Designing a nanobody against a plasmid maintenance system antidote protein

A glutamate on one of the target's helices is a meeting point for several nanobody side chains, and beside it lies a patch rich in aromatic rings. All structures and outcomes here come from computation, and no effect on binding has been tested in the laboratory.

The target: MYVKIGDEIAFHPGECLEEFVESCRMTPYQLASKIGMDVDYVQGLIDGSQSVTKEFAKTMADHYGFADDGQFWLNLQETFDKKVGDRDV

The starting nanobody: QVKLQESGGGLVQPGESLTLSCAVSVRLSPDISVGWYRQAPGKQREMVASILRYGLRAYLDSVKGRFTVSRDNTKNTVKLQMNSLKPEDTAIYYCNARIRTGGGRSDYWGQGTQVTVSS

Folding the sequences together gives this model.
Amino acid sequence: MYVKIGDEIAFHPGECLEEFVESCRMTPYQLASKIGMDVDYVQGLIDGSQSVTKEFAKTMADHYGFADDGQFWLNLQETFDKKVGDRDV
Amino acid sequence: QVKLQESGGGLVQPGESLTLSCAVSVRLSPDISVGWYRQAPGKQREMVASILRYGLRAYLDSVKGRFTVSRDNTKNTVKLQMNSLKPEDTAIYYCNARIRTGGGRSDYWGQGTQVTVSS
């Protein structure tokens, strides 16, 4: 999911997750099963209805080696929330 | 037009290393995904190692710990360090770049470089 804000585009963290699962030739279900997380949550991340949590970020880091307990994912969520919040305060 | 040119393929023995290099004709920005795919005879093309948007790295499970992808944005190059090569790594290796505009996506591919690991 993305949102246009003037000349900028705010990408939901799910855009990166969708690219990740596509590149690994997985479905969201297969990712959820591999990392032991709820499939409805993972699908919700991809479609933009759910937000990144510390649990998701740490779980991805444990499985795929992201530094700082997956802070990458939390930073994407913060950036998205900030851009969307600036549109609607 | 985006052009990609692979180099560094060859014939090696099991346990040896190769470094593949890919020259990209456009400036690599953080939102451009780059990576390496391979195709063995009779098989589908599969992702081997990618640097996705904003530095998200993805590896095929069977190469994890043996292969390392890197990019040098100042030289517009993408590299794949392949260590501990096995006969099952034999394939044509392709460089890929994904560029996004206006909610669309374009994939660009190199011509491929052959990697052969003798059995």

Numbering runs sequentially along each chain rather than by an antibody scheme. That glutamate is the target's E19, which initially forms a hydrogen bond with the binder's S33 and salt bridges with its R53 and R98. The binder's CDR2 loop covers the neighboring patch, including target residues F20, F66, F72 and W73. Each design is compared with the baseline, the best design so far.

What does R100H do in the binder's CDR3? The design ranks far better and becomes the baseline. The arginine has no lasting contact with the target, whereas the histidine forms a hydrogen bond with target E19. A shorter, less flexible side chain may be easier to hold against this carboxylate. Binder R53 also gains a hydrogen bond to target Y2 and loses its packing against E15, so the new histidine bond may not be the whole explanation.

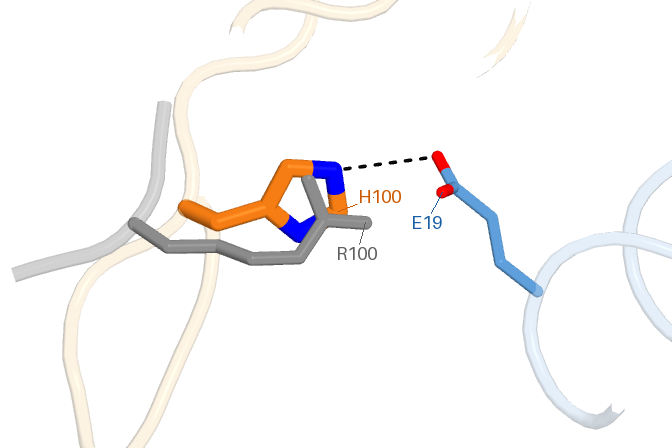
R100H near target E19, with the old side chain in gray, the new one in orange and target residues in blue. The close-ups each come from a single predicted structure, whose polar contacts are dashed; the text follows the consensus of the predictions, so the two can differ.

How does L52W fare in CDR2? It ranks far worse. The leucine rests against target E19, F20 and S23, along one face of a helix. With tryptophan, the complex cannot be modeled with confidence, so there are no new contacts to read. The large indole ring may not fit the space that leucine occupies.

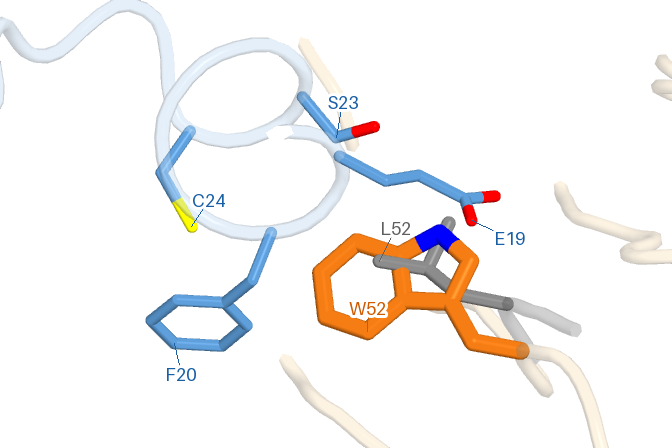
L52W with target E19, F20, S23 and C24.

What about R53A at the neighboring binder position? This substitution ranks far worse. The arginine forms salt bridges with target E15 and E19, and hydrogen bonds with Y2 and the backbone of E15. The alanine design has no reliable predicted placement. Alanine removes both the charge and most of the side chain's bulk, so this comparison cannot say which loss matters.

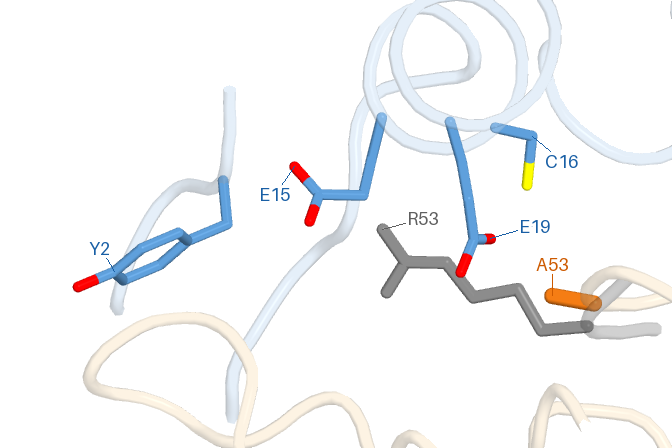
R53A with target Y2, E15, C16 and E19.

What happens with Y54F, also in CDR2? The ranking is essentially unchanged, and the baseline keeps its tyrosine. Both rings lie against target F11 and F72. The phenylalanine also reaches C16, while binder R53 regains packing against E15. The hydroxyl therefore seems to add little in this baseline, with the ring supplying the useful contact.

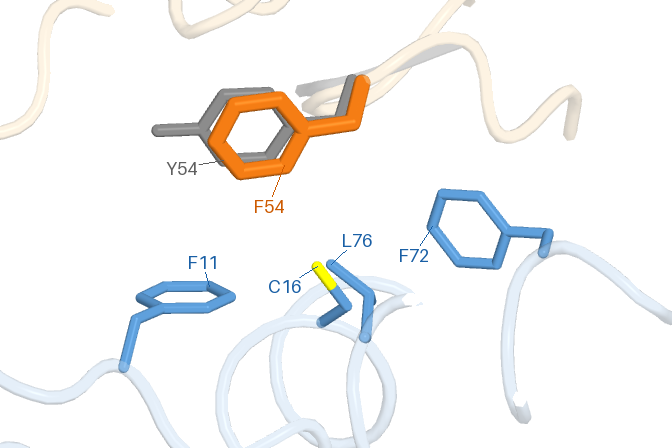
Y54F with target F11, C16, F72 and L76.

And Y54D at the same position? The result ranks far worse. The tyrosine's contacts with target F11 and F72 give way to a complex too uncertain to interpret. Aspartate is short and charged, so it probably fails to cover these rings and pays a cost for shedding water beside them.

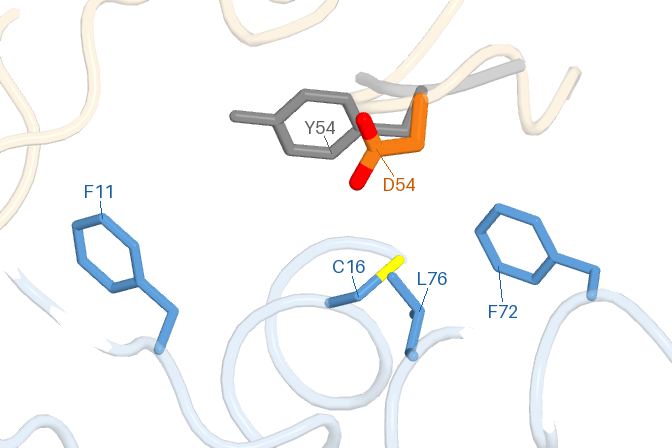
Y54D with target F11, C16, F72 and L76.

Where does R57M in CDR2 leave the design? It ranks about level with the baseline and is not kept. Arginine and methionine alike only graze target F20 and F66, which may explain why the change of chemistry matters so little. Elsewhere, binder R53 trades its salt bridge with target E15 for packing against that residue, and binder L56 picks up target C16.

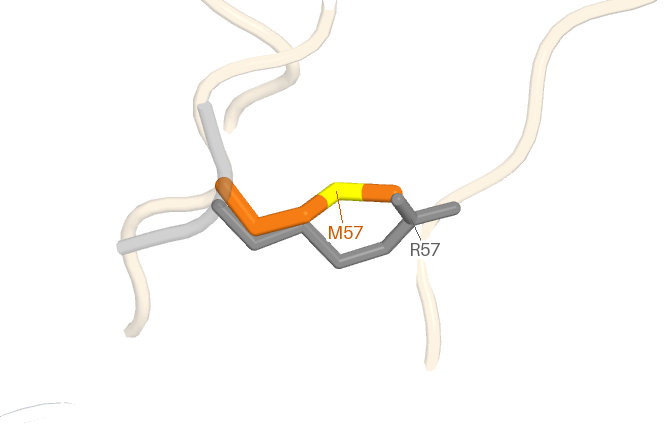
R57M, with no target residue near enough to be drawn.

How does the binder respond to L56M? It ranks worse. This CDR2 leucine sits among target F20, F66, F72 and W73, and methionine touches the same residues, so the contacts do not explain the decline. One possibility is that branched leucine fills this aromatic pocket more snugly than a flexible, unbranched chain.

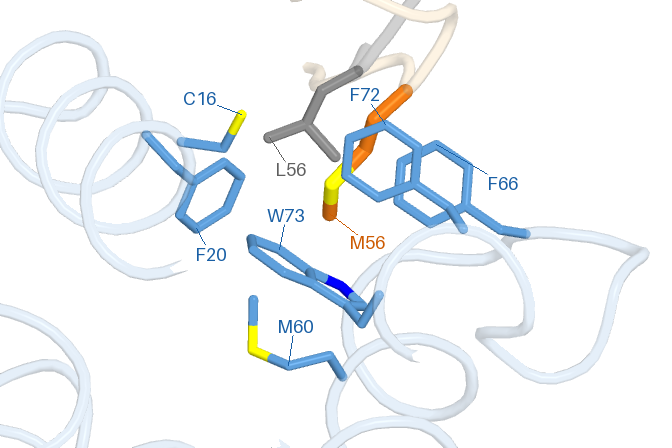
L56M with target C16, F20, M60, F66, F72 and W73.

What comes of L52T? The threonine design ranks far worse. It yields no dependable model of the complex, whereas leucine lies against target E19, F20 and S23. Threonine is shorter and more polar and may leave that surface poorly covered. Taken with the tryptophan result, this suggests a position with narrow limits on size and shape.

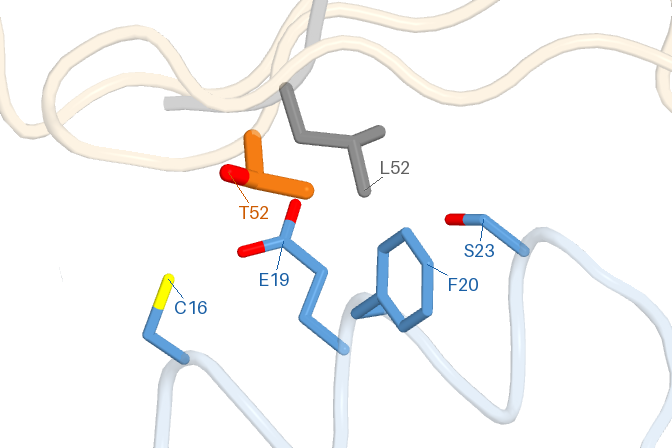
L52T with target C16, E19, F20 and S23.

What is the effect of L56H? It ranks far worse than the baseline. Leucine nestles among target F20, F66, F72 and W73, but the histidine design cannot be placed on the target with any certainty. Although histidine is aromatic, its ring nitrogens favor hydrogen-bond partners that this largely nonpolar pocket probably lacks. That would fit the smaller penalty for nonpolar methionine.

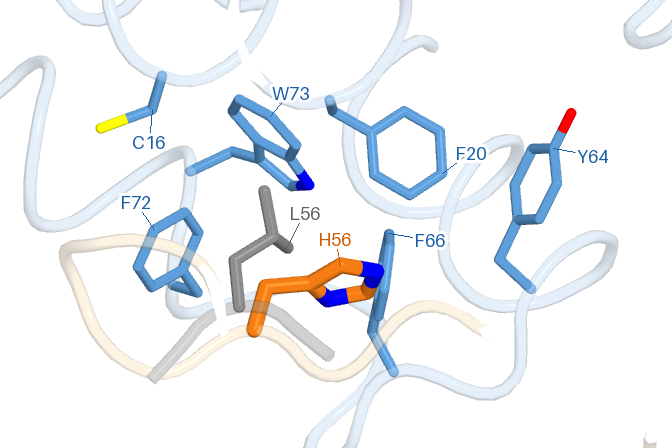
L56H laid onto the earlier design's pose, with target C16, F20, Y64, F66, F72 and W73.

What does D31Y do in CDR1? The design ranks better, and D31Y joins R100H in the baseline. The aspartate makes no persistent contact, while the tyrosine leans against I9 on a target strand and forms a hydrogen bond with its backbone. Its length and ring plausibly let it extend the interface to this strand. Binder R53 also gains packing against target F11 and E15 while losing its bond to Y2, and binder Y54 gains contact with target C16.

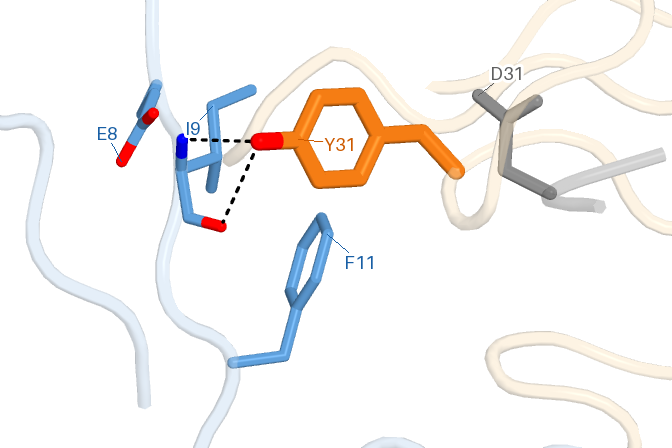
D31Y with target E8, I9 and F11.

How does Y54L compare with this baseline? It ranks far worse. The tyrosine now touches target F11, C16, F72 and L76, and leucine retains only F72. Binder Y31 also loses its packing against target I9, as does binder H100 against target F11. Since phenylalanine is tolerated here but leucine and aspartate are not, the position appears to need a broad aromatic ring, which may also steady neighboring contacts.

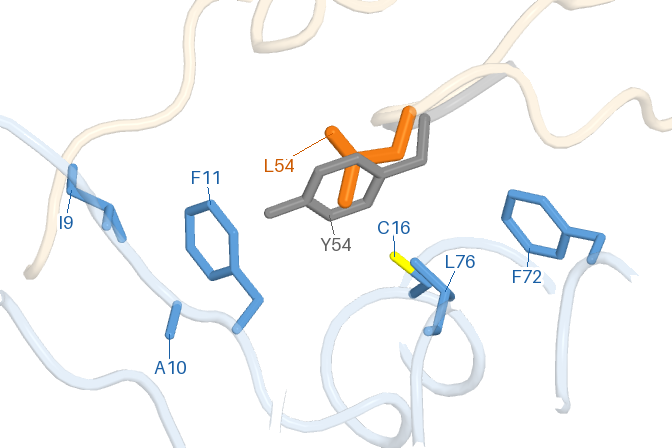
Y54L with target I9, A10, F11, C16, F72 and L76.

What about L52N? Here the design ranks far worse. Leucine's fit against target E19, F20 and S23 is replaced by an uncertain prediction with no trustworthy contacts. Asparagine is roughly similar in size but carries a polar amide. Together with the tryptophan and threonine designs, it suggests that both leucine's shape and its nonpolar surface matter.

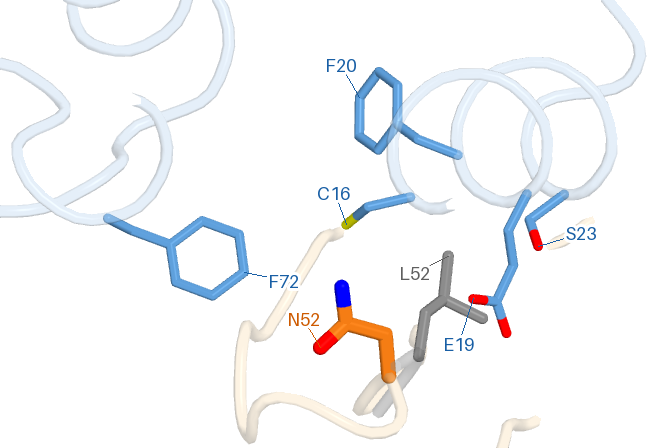
L52N with target C16, E19, F20, S23 and F72.

How does G103Y in CDR3 turn out? It ranks neither better nor worse to any real degree, so the glycine stays. Glycine merely brushes target Y2, and tyrosine makes fuller contact with it. However, binder G102 loses its backbone hydrogen bond to the same target residue, and the gain and loss may cancel.

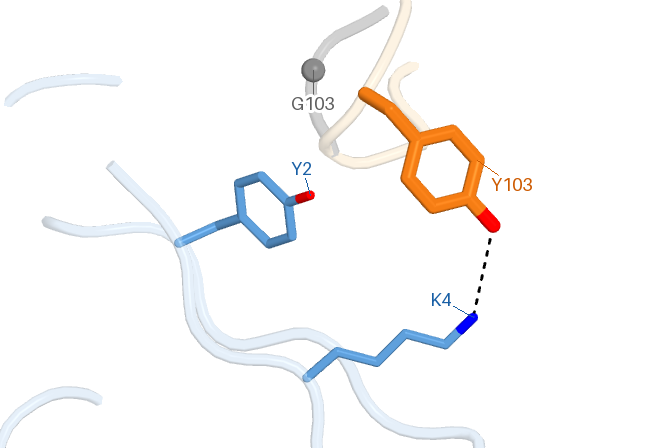
G103Y with target Y2 and K4.

What follows from R53P? The substitution leaves the design ranking far worse. In this baseline, the arginine lies against target F11 and E15, bonds to the E15 backbone and forms salt bridges with E15 and E19. With proline, no credible arrangement of the complex emerges. Proline lacks arginine's reach, and because it restricts the backbone and has no amide hydrogen, it may also distort CDR2.

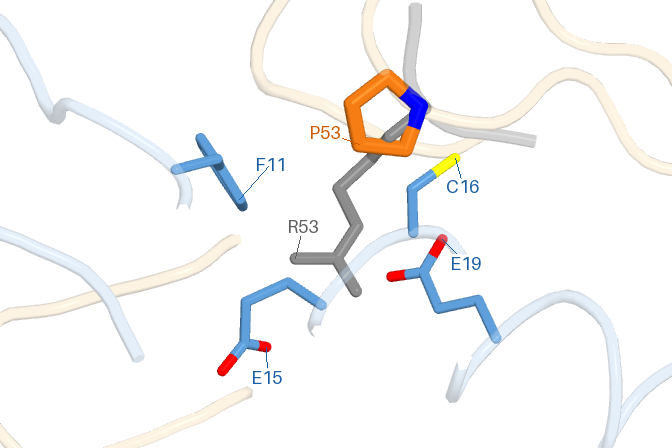
R53P with target F11, E15, C16 and E19.

What does Y59W do in CDR2? The ranking hardly moves, and the baseline stands. Tyrosine has no regular contact with the target, and tryptophan only skims target Y64, while binder L56 gains contact with target C16. This position seems too peripheral for a larger ring to contribute much.

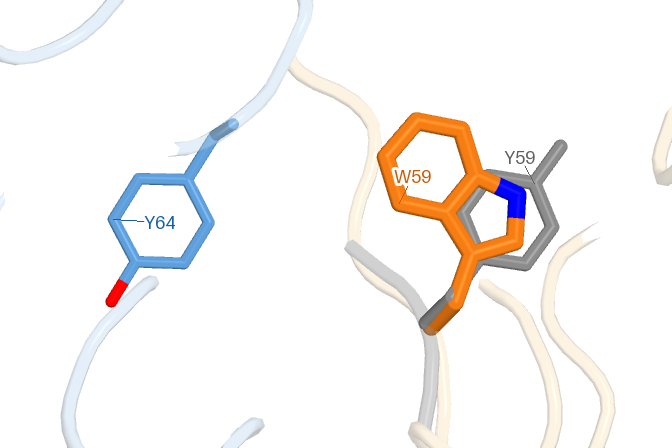
Y59W with target Y64.

How does Y31N fare in CDR1? This design ranks worse. The tyrosine's packing and backbone hydrogen bond at target I9 both disappear, and asparagine makes no sustained contact in their place. Binder R53 and Y54 also lose touch with target F11, and binder G102 loses its bond to target Y2. Like the original aspartate, asparagine is probably too short to reach the strand.

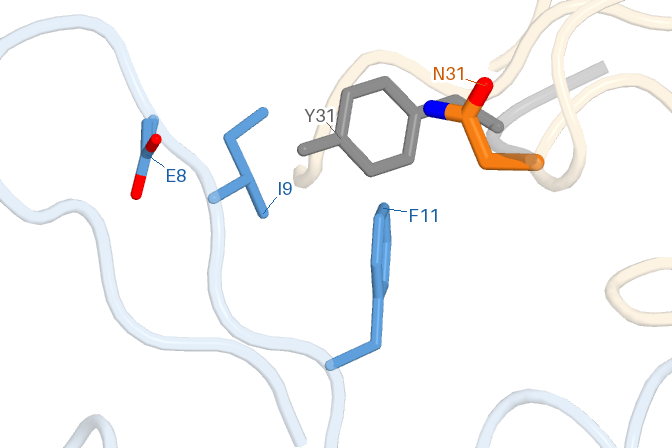
Y31N with target E8, I9 and F11.

What happens with R53L? It ranks better and is carried into the baseline. The arginine's salt bridges with target E15 and E19 are gone, as is its bond to the E15 backbone. Leucine keeps the packing against F11 and E15, adds C16, and forms a hydrogen bond with E19 through its own backbone. Binder Y54 also gains a hydrogen bond to the backbone of target F11.

The charge is thus dispensable, at least in this baseline. Arginine and leucine both offer a substantial stretch of nonpolar carbon and an ordinary backbone, while alanine lacks the bulk and proline changes the backbone. Those differences could account for all the results at this position.

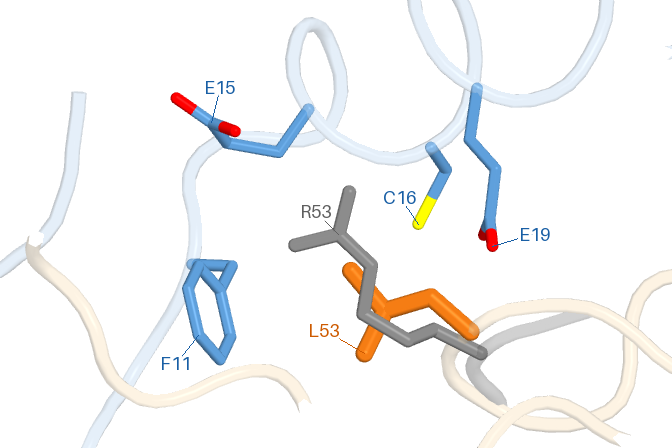
R53L with target F11, E15, C16 and E19.

The best design overall is D31Y+R53L+R100H. It ranks far better than the starting nanobody, and its interface is predicted with confidence.

Its sequence: QVKLQESGGGLVQPGESLTLSCAVSVRLSPYISVGWYRQAPGKQREMVASILLYGLRAYLDSVKGRFTVSRDNTKNTVKLQMNSLKPEDTAIYYCNARIHTGGGRSDYWGQGTQVTVSS

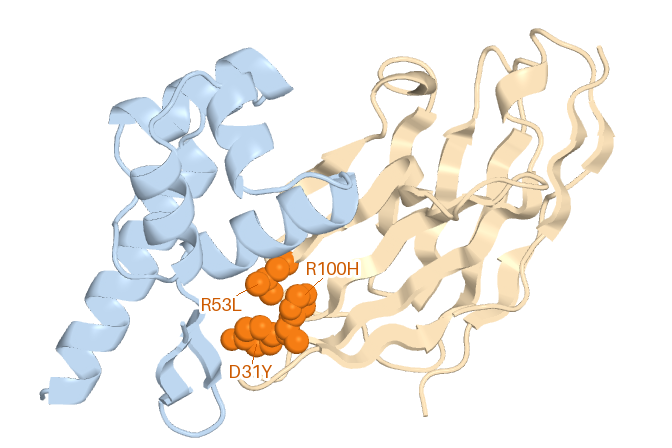
The whole final complex, with the target in pale blue, the binder in pale orange and the side chains that differ from the start as orange spheres.

What does this target want from a binder? The predictions favor a closely fitted, largely nonpolar CDR2. That means leucine at binder position 52 against the helix bearing target F20, leucine at 53 against target F11, E15 and C16, an aromatic ring at 54 against target F11 and F72, and leucine at 56 in the aromatic pocket. They also favor tyrosine at binder position 31 to reach target I9, and histidine at 100 to join binder S33 and R98 around target E19. The final model includes salt bridges from binder R105 to target E22 and from binder D61 to target K34, though no substitution tests them.

The predictions argue against bulky or polar replacements at binder position 52, alanine or proline at 53, loss of the ring at 54, methionine or histidine at 56, and short polar side chains at 31. The substitutions tried at 57, 59 and 103 offer little. Even beside the target's glutamates, a well-fitted nonpolar side chain can be predicted to serve better than a complementary charge.